# Changing a nanobody's loops against a Balneolaceae 4Fe-4S dicluster protein

The target, a 4Fe-4S dicluster domain-containing protein from Balneolaceae (possibly one domain of it): MALLITDDCINCGYCLVECPNQAIYEPDMEWSLAEGTRLKGRVMVGEGREINAKKFHPPLSKQYHFIVPEKCSECKGAYDMPQCAEVCPNPESLRTGRHSEKIIGLLLKQFHMNPDVNE

The starting nanobody: QVQLQESGGGLVQAGGSLRLSCAASGSGYEVLVMGWYRQAPGKEREFVAGISIYGETLYADSVKGRFTISRDNDTVYLQMNSLKPEDTAVYYCAALAEDLDNPYKIYTYWGQGTQVTVSS

The site examined here comprised a target helix bearing Ile104, Leu107, Leu108, Phe111 and His112, plus nearby loops and strands. Nothing below was measured: every structure and outcome was a computer prediction.

Numbering runs sequentially along each chain, without an antibody scheme, and residues belong to the nanobody unless assigned to the target. Each step was built on and compared with the current lead, initially the starting nanobody, which had no reliable pose.

## Step 1: tyrosine in place of Gly50, isoleucine in place of Leu58, leucine in place of Tyr107

Predicted binding was weaker. Adding bulk in CDR2 while removing a CDR3 ring left the pose uncertain, so contacts offered no explanation.

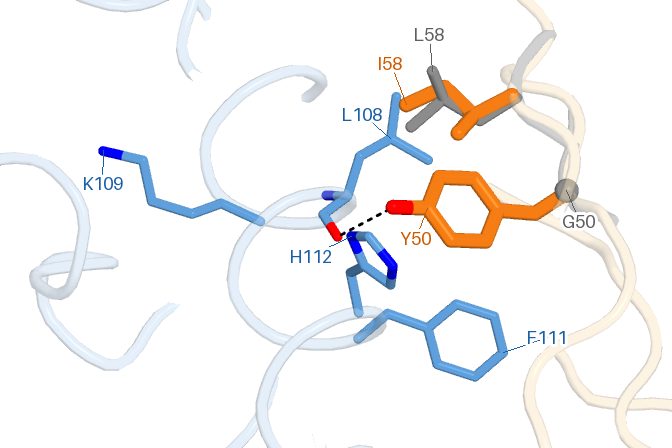
Gly50Tyr and Leu58Ile near target Leu108, Phe111 and His112, with old side chains gray, new ones orange and target residues blue. Here and below, any dashes link polar atoms that lie close in one sampled model; the text counts only contacts that most of the models share.

## Step 2: proline in place of Leu32, leucine in place of Gly35, threonine in place of Glu56, leucine in place of Ala95

Predicted affinity fell. These changes spanned all three CDRs, and proline restricts the backbone, but without a dependable pose the cause stayed unknown.

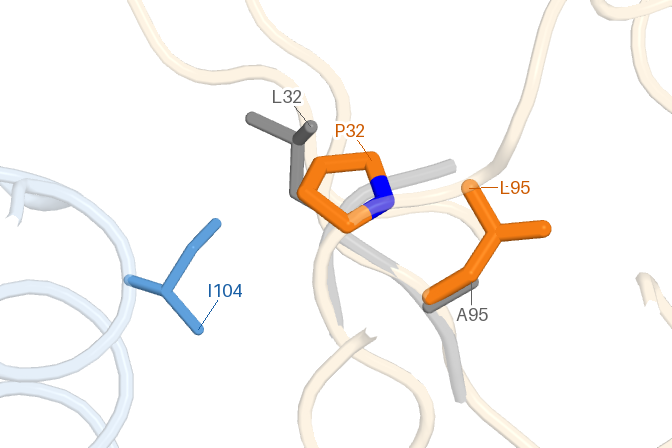
Leu32Pro and Ala95Leu, shown with target Ile104.

## Step 3: tyrosine in place of Val33, glycine in place of Leu58, tyrosine in place of Leu96, arginine in place of Leu100

This set was expected to reduce affinity. Four aliphatic side chains were replaced across the CDRs, and no trustworthy interface emerged to interpret.

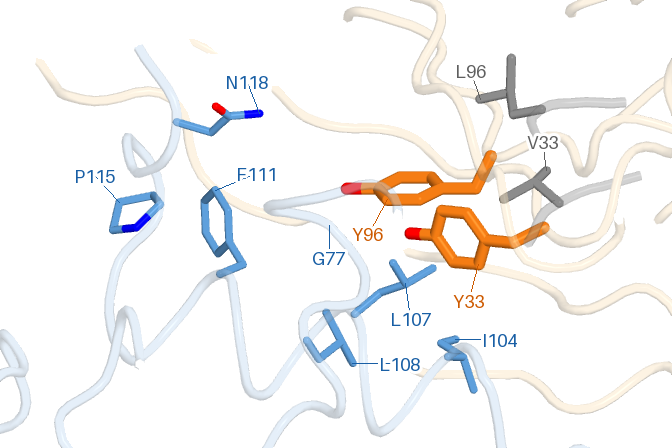
Val33Tyr and Leu96Tyr with target Ile104, Leu107, Leu108 and Phe111.

## Step 4: phenylalanine in place of Tyr29, aspartate in place of Gly35, leucine in place of Glu98, phenylalanine in place of Tyr104

Predicted binding was reduced. The mostly more hydrophobic CDR1 and CDR3 residues again yielded no convincing pose, and the starting nanobody remained the current lead.

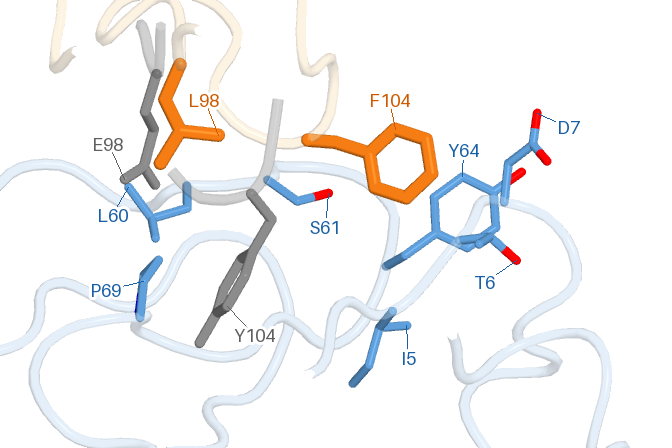
Tyr104Phe and Glu98Leu with target Ile5, Leu60 and Tyr64.

## Step 5: threonine in place of Ser52, aspartate in place of Tyr54, valine in place of Lys105, asparagine in place of Tyr107

Predicted affinity rose sharply, and this became the current lead. A credible pose appeared, with CDR2's Thr52 against target Ile104 and Leu108, where its extra methyl group plausibly suited the nonpolar surface. Asp54 grazed target Ile104, while in CDR3 Val105 brushed target Asp80 and Asn107 made no lasting contact. No single change could be credited.

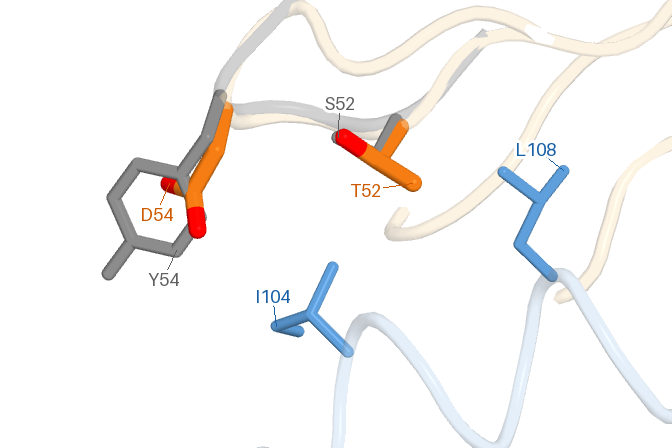
Tyr54Asp and Ser52Thr beside target Ile104 and Leu108.

## Step 6: methionine in place of Leu32, isoleucine in place of Gly35, methionine in place of Thr52

Predicted binding was much weaker. In a different pose, CDR1's position 32 lost target Ile104 and Leu107. Ile35 met target Leu108 where glycine had skimmed Phe111, and Met52 left target Leu108 to lie against Ile103, Ile104 and Leu107. The added bulk may have displaced the helix.

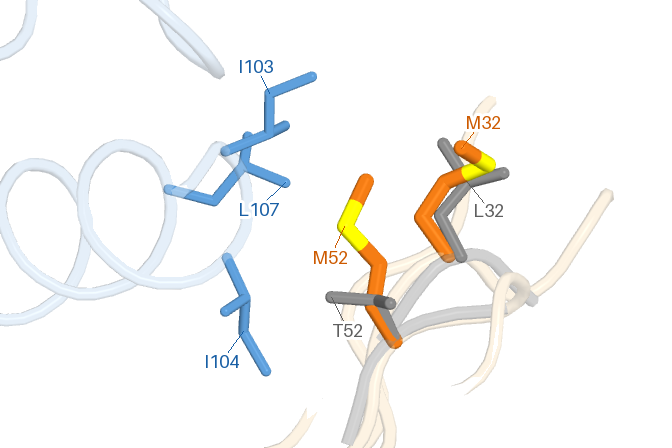
Thr52Met and Leu32Met with target Ile103, Ile104 and Leu107.

## Step 7: tyrosine in place of Leu32, histidine in place of Thr57, arginine in place of Val105

Predicted binding was improved, and all three changes entered the current lead. Tyr32 kept leucine's partners, target Ile104 and Leu107, perhaps covering them better with its ring. His57 and Arg105 only grazed target Leu108 and Asp80, respectively, like their predecessors. Elsewhere, CDR3's Thr108 gained packing against target Pro115.

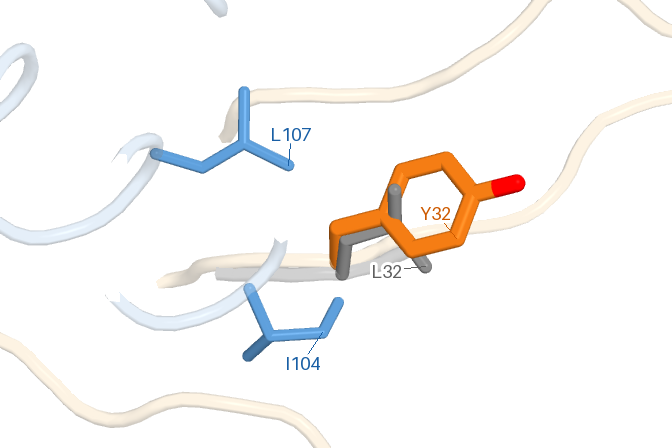
Leu32Tyr beside target Ile104 and Leu107.

## Step 8: proline in place of Tyr32, valine in place of Thr52, glutamine in place of His57, isoleucine in place of Leu58

Predicted affinity fell. Val52 kept threonine's contacts and Ile58 still met target Leu108 and His112, but Gln57 lost its light touch. Pro32 held only target Leu107, and Ile53 also left target Ile104. Exposing that isoleucine may have outweighed a new contact between Ile106 and target Gly77.

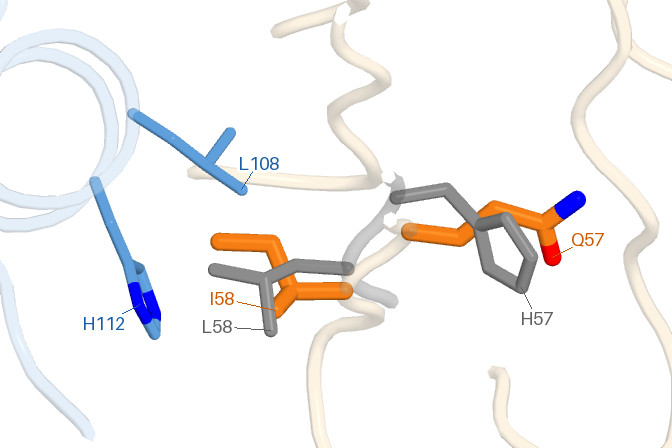
Leu58Ile and His57Gln near target Leu108 and His112.

## Step 9: leucine in place of Tyr32, serine in place of Thr52, tyrosine in place of Asp54, threonine in place of His57

Predicted binding was far weaker. These reversions to starting residues left no reliable pose, so the retained Arg105 and Asn107 were insufficient alone. In the current lead, Asp54 formed a salt bridge with target Lys102, which neutral tyrosine could not reproduce.

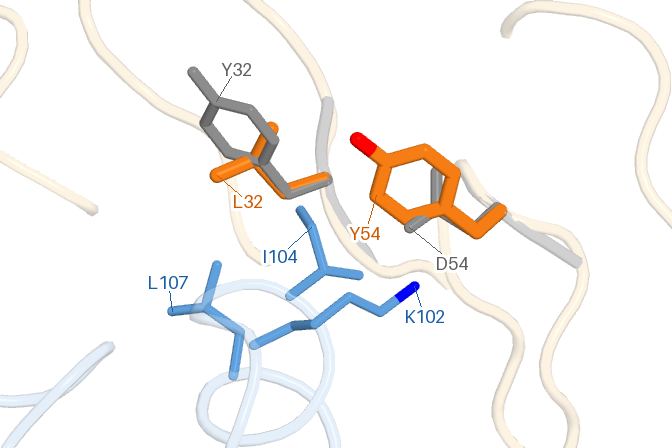
Asp54Tyr and Tyr32Leu with target Lys102, Ile104 and Leu107.

## Step 10: methionine in place of Val33, isoleucine in place of Gly35, methionine in place of Ala95

These changes were expected to reduce affinity greatly. The pose shifted: CDR1's position 33 kept target Leu107 and Leu108 but traded Phe111 for Ile104, and positions 35 and 95 no longer brushed target Phe111. Tyr32 lost its packing, and framework Tyr37 its hydrogen bond to target Phe111's backbone. New contacts elsewhere did not compensate, suggesting little room for larger residues here.

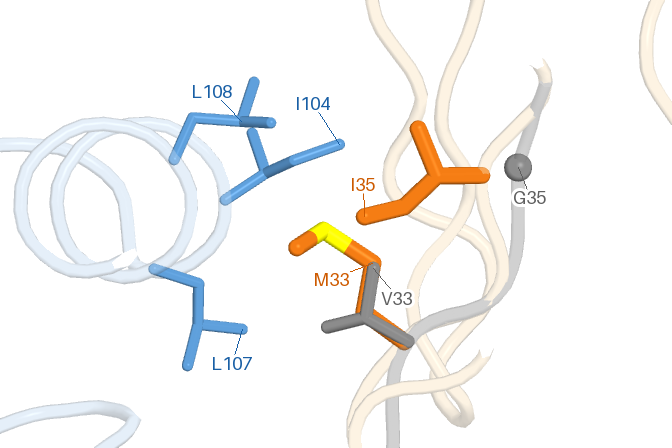
Val33Met and Gly35Ile with target Ile104, Leu107 and Leu108.

## Step 11: methionine in place of Thr52, lysine in place of Tyr104, phenylalanine in place of Arg105

Predicted binding was reduced. Both CDR3 positions still only skimmed target Asp80, while Met52 added target Leu107 to threonine's contacts. Asp54 and Ile106 gained packing, but Tyr32 and Ile53 lost target Ile104, possibly crowded away by the longer methionine.

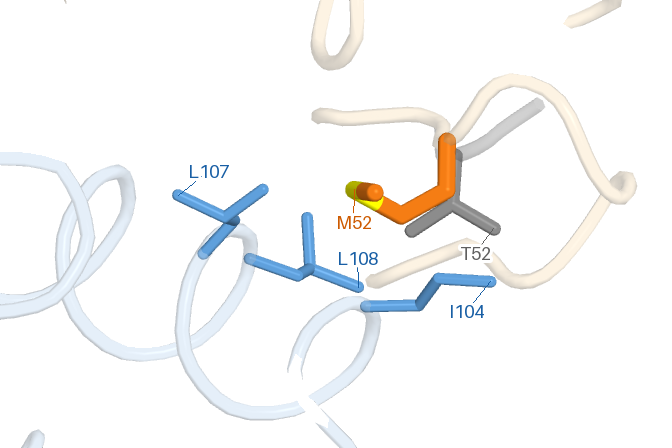
Thr52Met against target Ile104, Leu107 and Leu108.

## Step 12: glutamate in place of Ala94, phenylalanine in place of Leu96, leucine in place of Ile106

Predicted affinity fell steeply, and the pose became uncertain. In CDR3, Ala94 had rested on target Phe111, Ile106 on target Leu107, and Leu96 on both. Burying a charge there would probably be costly, though the other changes could have contributed.

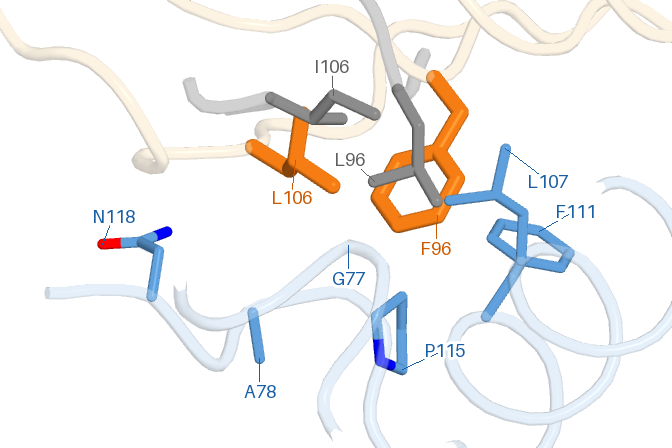
Leu96Phe and Ile106Leu near target Leu107, Phe111 and Pro115.

## Step 13: asparagine in place of Tyr32, leucine in place of Ile53, leucine in place of Ala95, valine in place of Thr108

Predicted binding was much weaker. The nanobody docked differently, with positions 32, 53 and 95 all losing steady contact. Thr108 had packed against target Pro115 and hydrogen-bonded to its backbone; valine, lacking a hydroxyl, met target Phe111 instead.

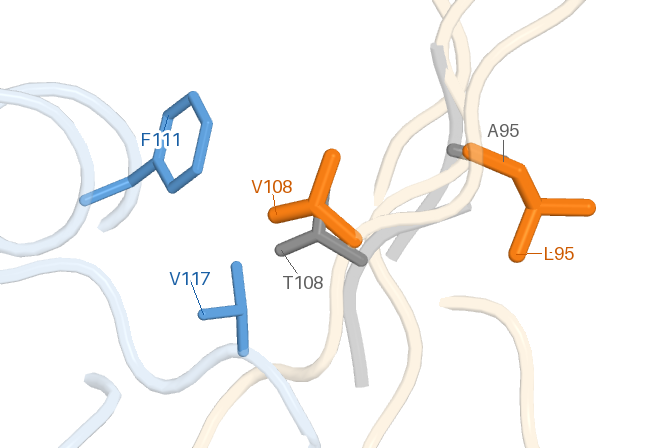
Thr108Val and Ala95Leu with target Phe111 and Val117.

## Step 14: isoleucine in place of Val31, tyrosine in place of Asp54, threonine in place of His57, serine in place of Thr108

Predicted affinity dropped heavily, with no dependable pose. Val31 had made no steady contact, Thr57 had been tolerated in step 5, and serine retained a hydroxyl. Suspicion therefore fell on losing Asp54's salt bridge, although that change was never isolated.

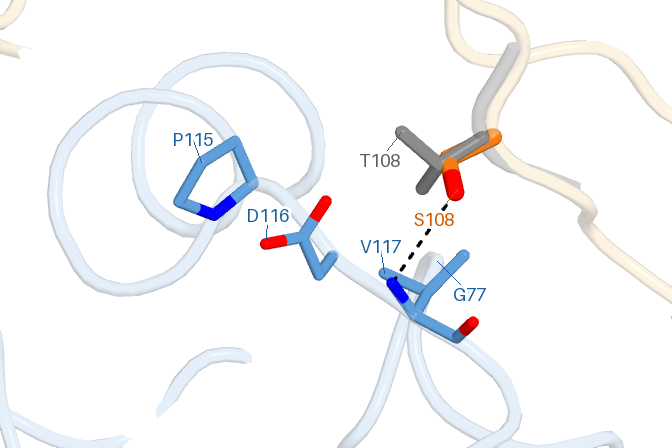
Thr108Ser near target Gly77, Pro115 and Asp116.

## Step 15: leucine in place of Met34, methionine in place of Ile51, leucine in place of Tyr104, valine in place of Thr108

Predicted binding was greatly reduced. The pose changed, and Val108 again exchanged target Pro115 for Phe111, hinting that the hydroxyl helped position CDR3. Position 34 stopped brushing target Phe111, position 51 grazed target Ile104 instead of Leu108, and Leu104 pressed on charged target Asp80, a poor chemical match.

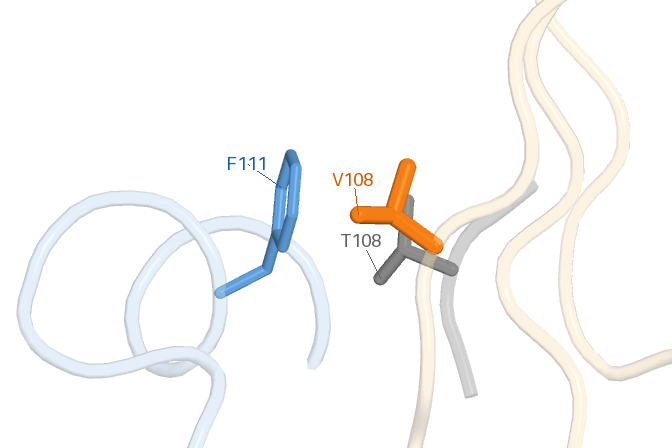
Thr108Val beside target Phe111.

## Step 16: leucine in place of Val33, proline in place of Thr52, valine in place of Ala94

This combination was expected to reduce affinity markedly. Val94 kept target Phe111, but Leu33 lost target Leu107, and Pro52 left target Leu108 and only brushed Ile104. Tyr32 and Glu56 lost packing and Thr108 its hydrogen bond, suggesting that shape mattered as well as hydrophobicity.

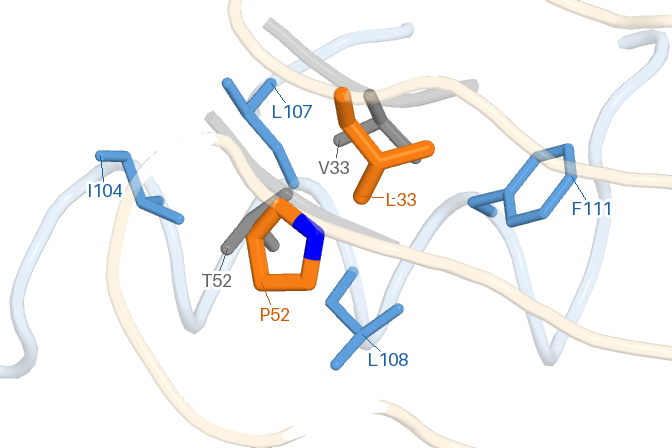
Val33Leu and Thr52Pro with target Ile104, Leu107, Leu108 and Phe111.

## Step 17: methionine in place of Thr52, tyrosine in place of Arg105, serine in place of Ile106

Predicted binding was far weaker, and no convincing pose remained. Step 11 had kept a pose with Met52 and an aromatic residue at 105, so small, polar Ser106 may have done the additional harm by uncovering target Leu107.

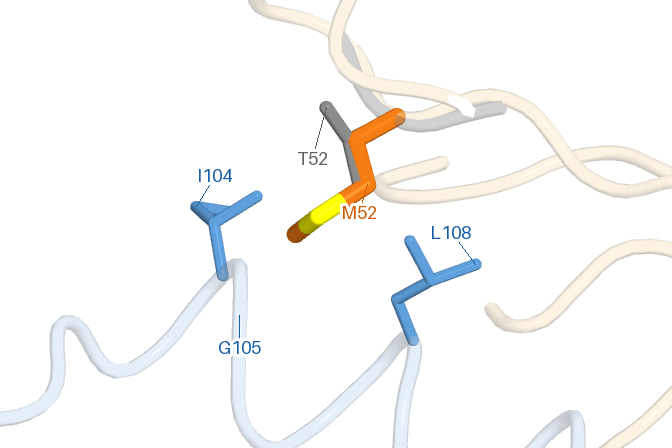
Thr52Met near target Ile104, Gly105 and Leu108.

## Step 18: tyrosine in place of Gly50, valine in place of Ile106, histidine in place of Thr108

Predicted affinity fell sharply, leaving the pose unresolved. Gly50 had lain just within reach of target Leu108 and Phe111, where a ring might not fit. Both CDR3 changes also altered residues that had touched the target.

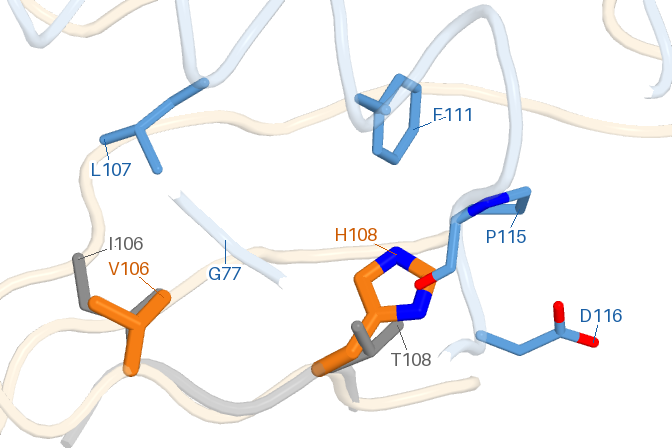
Ile106Val and Thr108His near target Leu107, Phe111 and Pro115.

## Step 19: tyrosine in place of Gly50, glutamate in place of Asp54, asparagine in place of Leu96, leucine in place of Ile106

Predicted binding was greatly reduced, without a reliable pose. Glu54 preserved the negative charge, but Tyr50 again added bulk, Leu106 changed the branching, and polar Asn96 seemed ill suited to target Leu107 and Phe111.

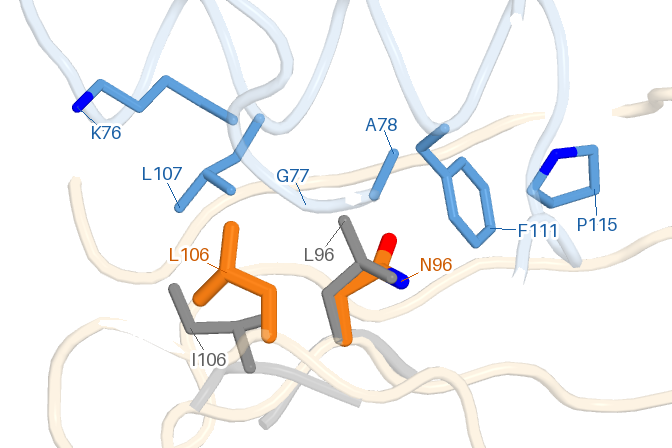
Ile106Leu and Leu96Asn near target Gly77, Leu107 and Phe111.

## The resulting design and what this target wants

The best design came from step 7, carrying Thr52, Asp54 and Asn107 from step 5, plus Tyr32, His57 and Arg105: QVQLQESGGGLVQAGGSLRLSCAASGSGYEVYVMGWYRQAPGKEREFVAGITIDGEHLYADSVKGRFTISRDNDTVYLQMNSLKPEDTAVYYCAALAEDLDNPYRINTYWGQGTQVTVSS

Its predicted binding was far stronger than the starting nanobody's, though the modelled interface was only moderately confident.

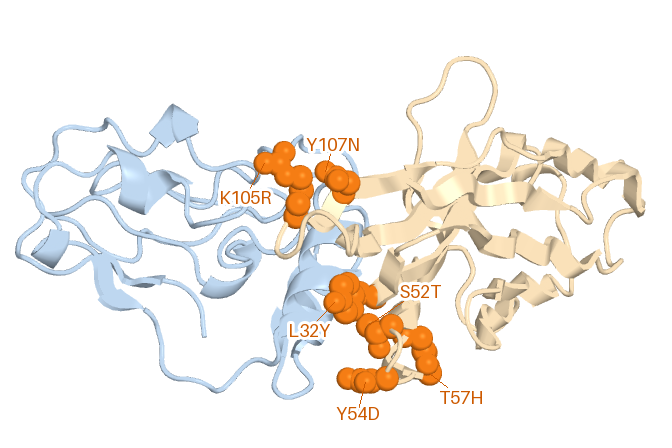
The final complex, with target pale blue, nanobody pale orange and changed side chains as orange spheres.

The predictions favored close-fitting nonpolar coverage of the target helix. Tyr32, compact Thr52 and Ile53 covered target Ile104, while Val33, Leu58, Ala94, Leu96 and Ile106 spread over target Leu107, Leu108 and Phe111. Around the edge, they favored acidic Asp54 opposite target Lys102 and Thr108's hydroxyl near target Pro115.

The untested framework also took part: Tyr37 hydrogen-bonded to the backbone of target Phe111 and His112, Phe47 packed on both, Glu46 paired with target Lys40, and Trp110 rested on target Pro115 and Asp116.

Since changes always came in groups, the cautions remained inferences. The predictions favored keeping positions 35, 50 and 95 small, and avoiding methionine or proline at 52, tyrosine at 54, polar residues at 94, 96 or 106, and valine at 108.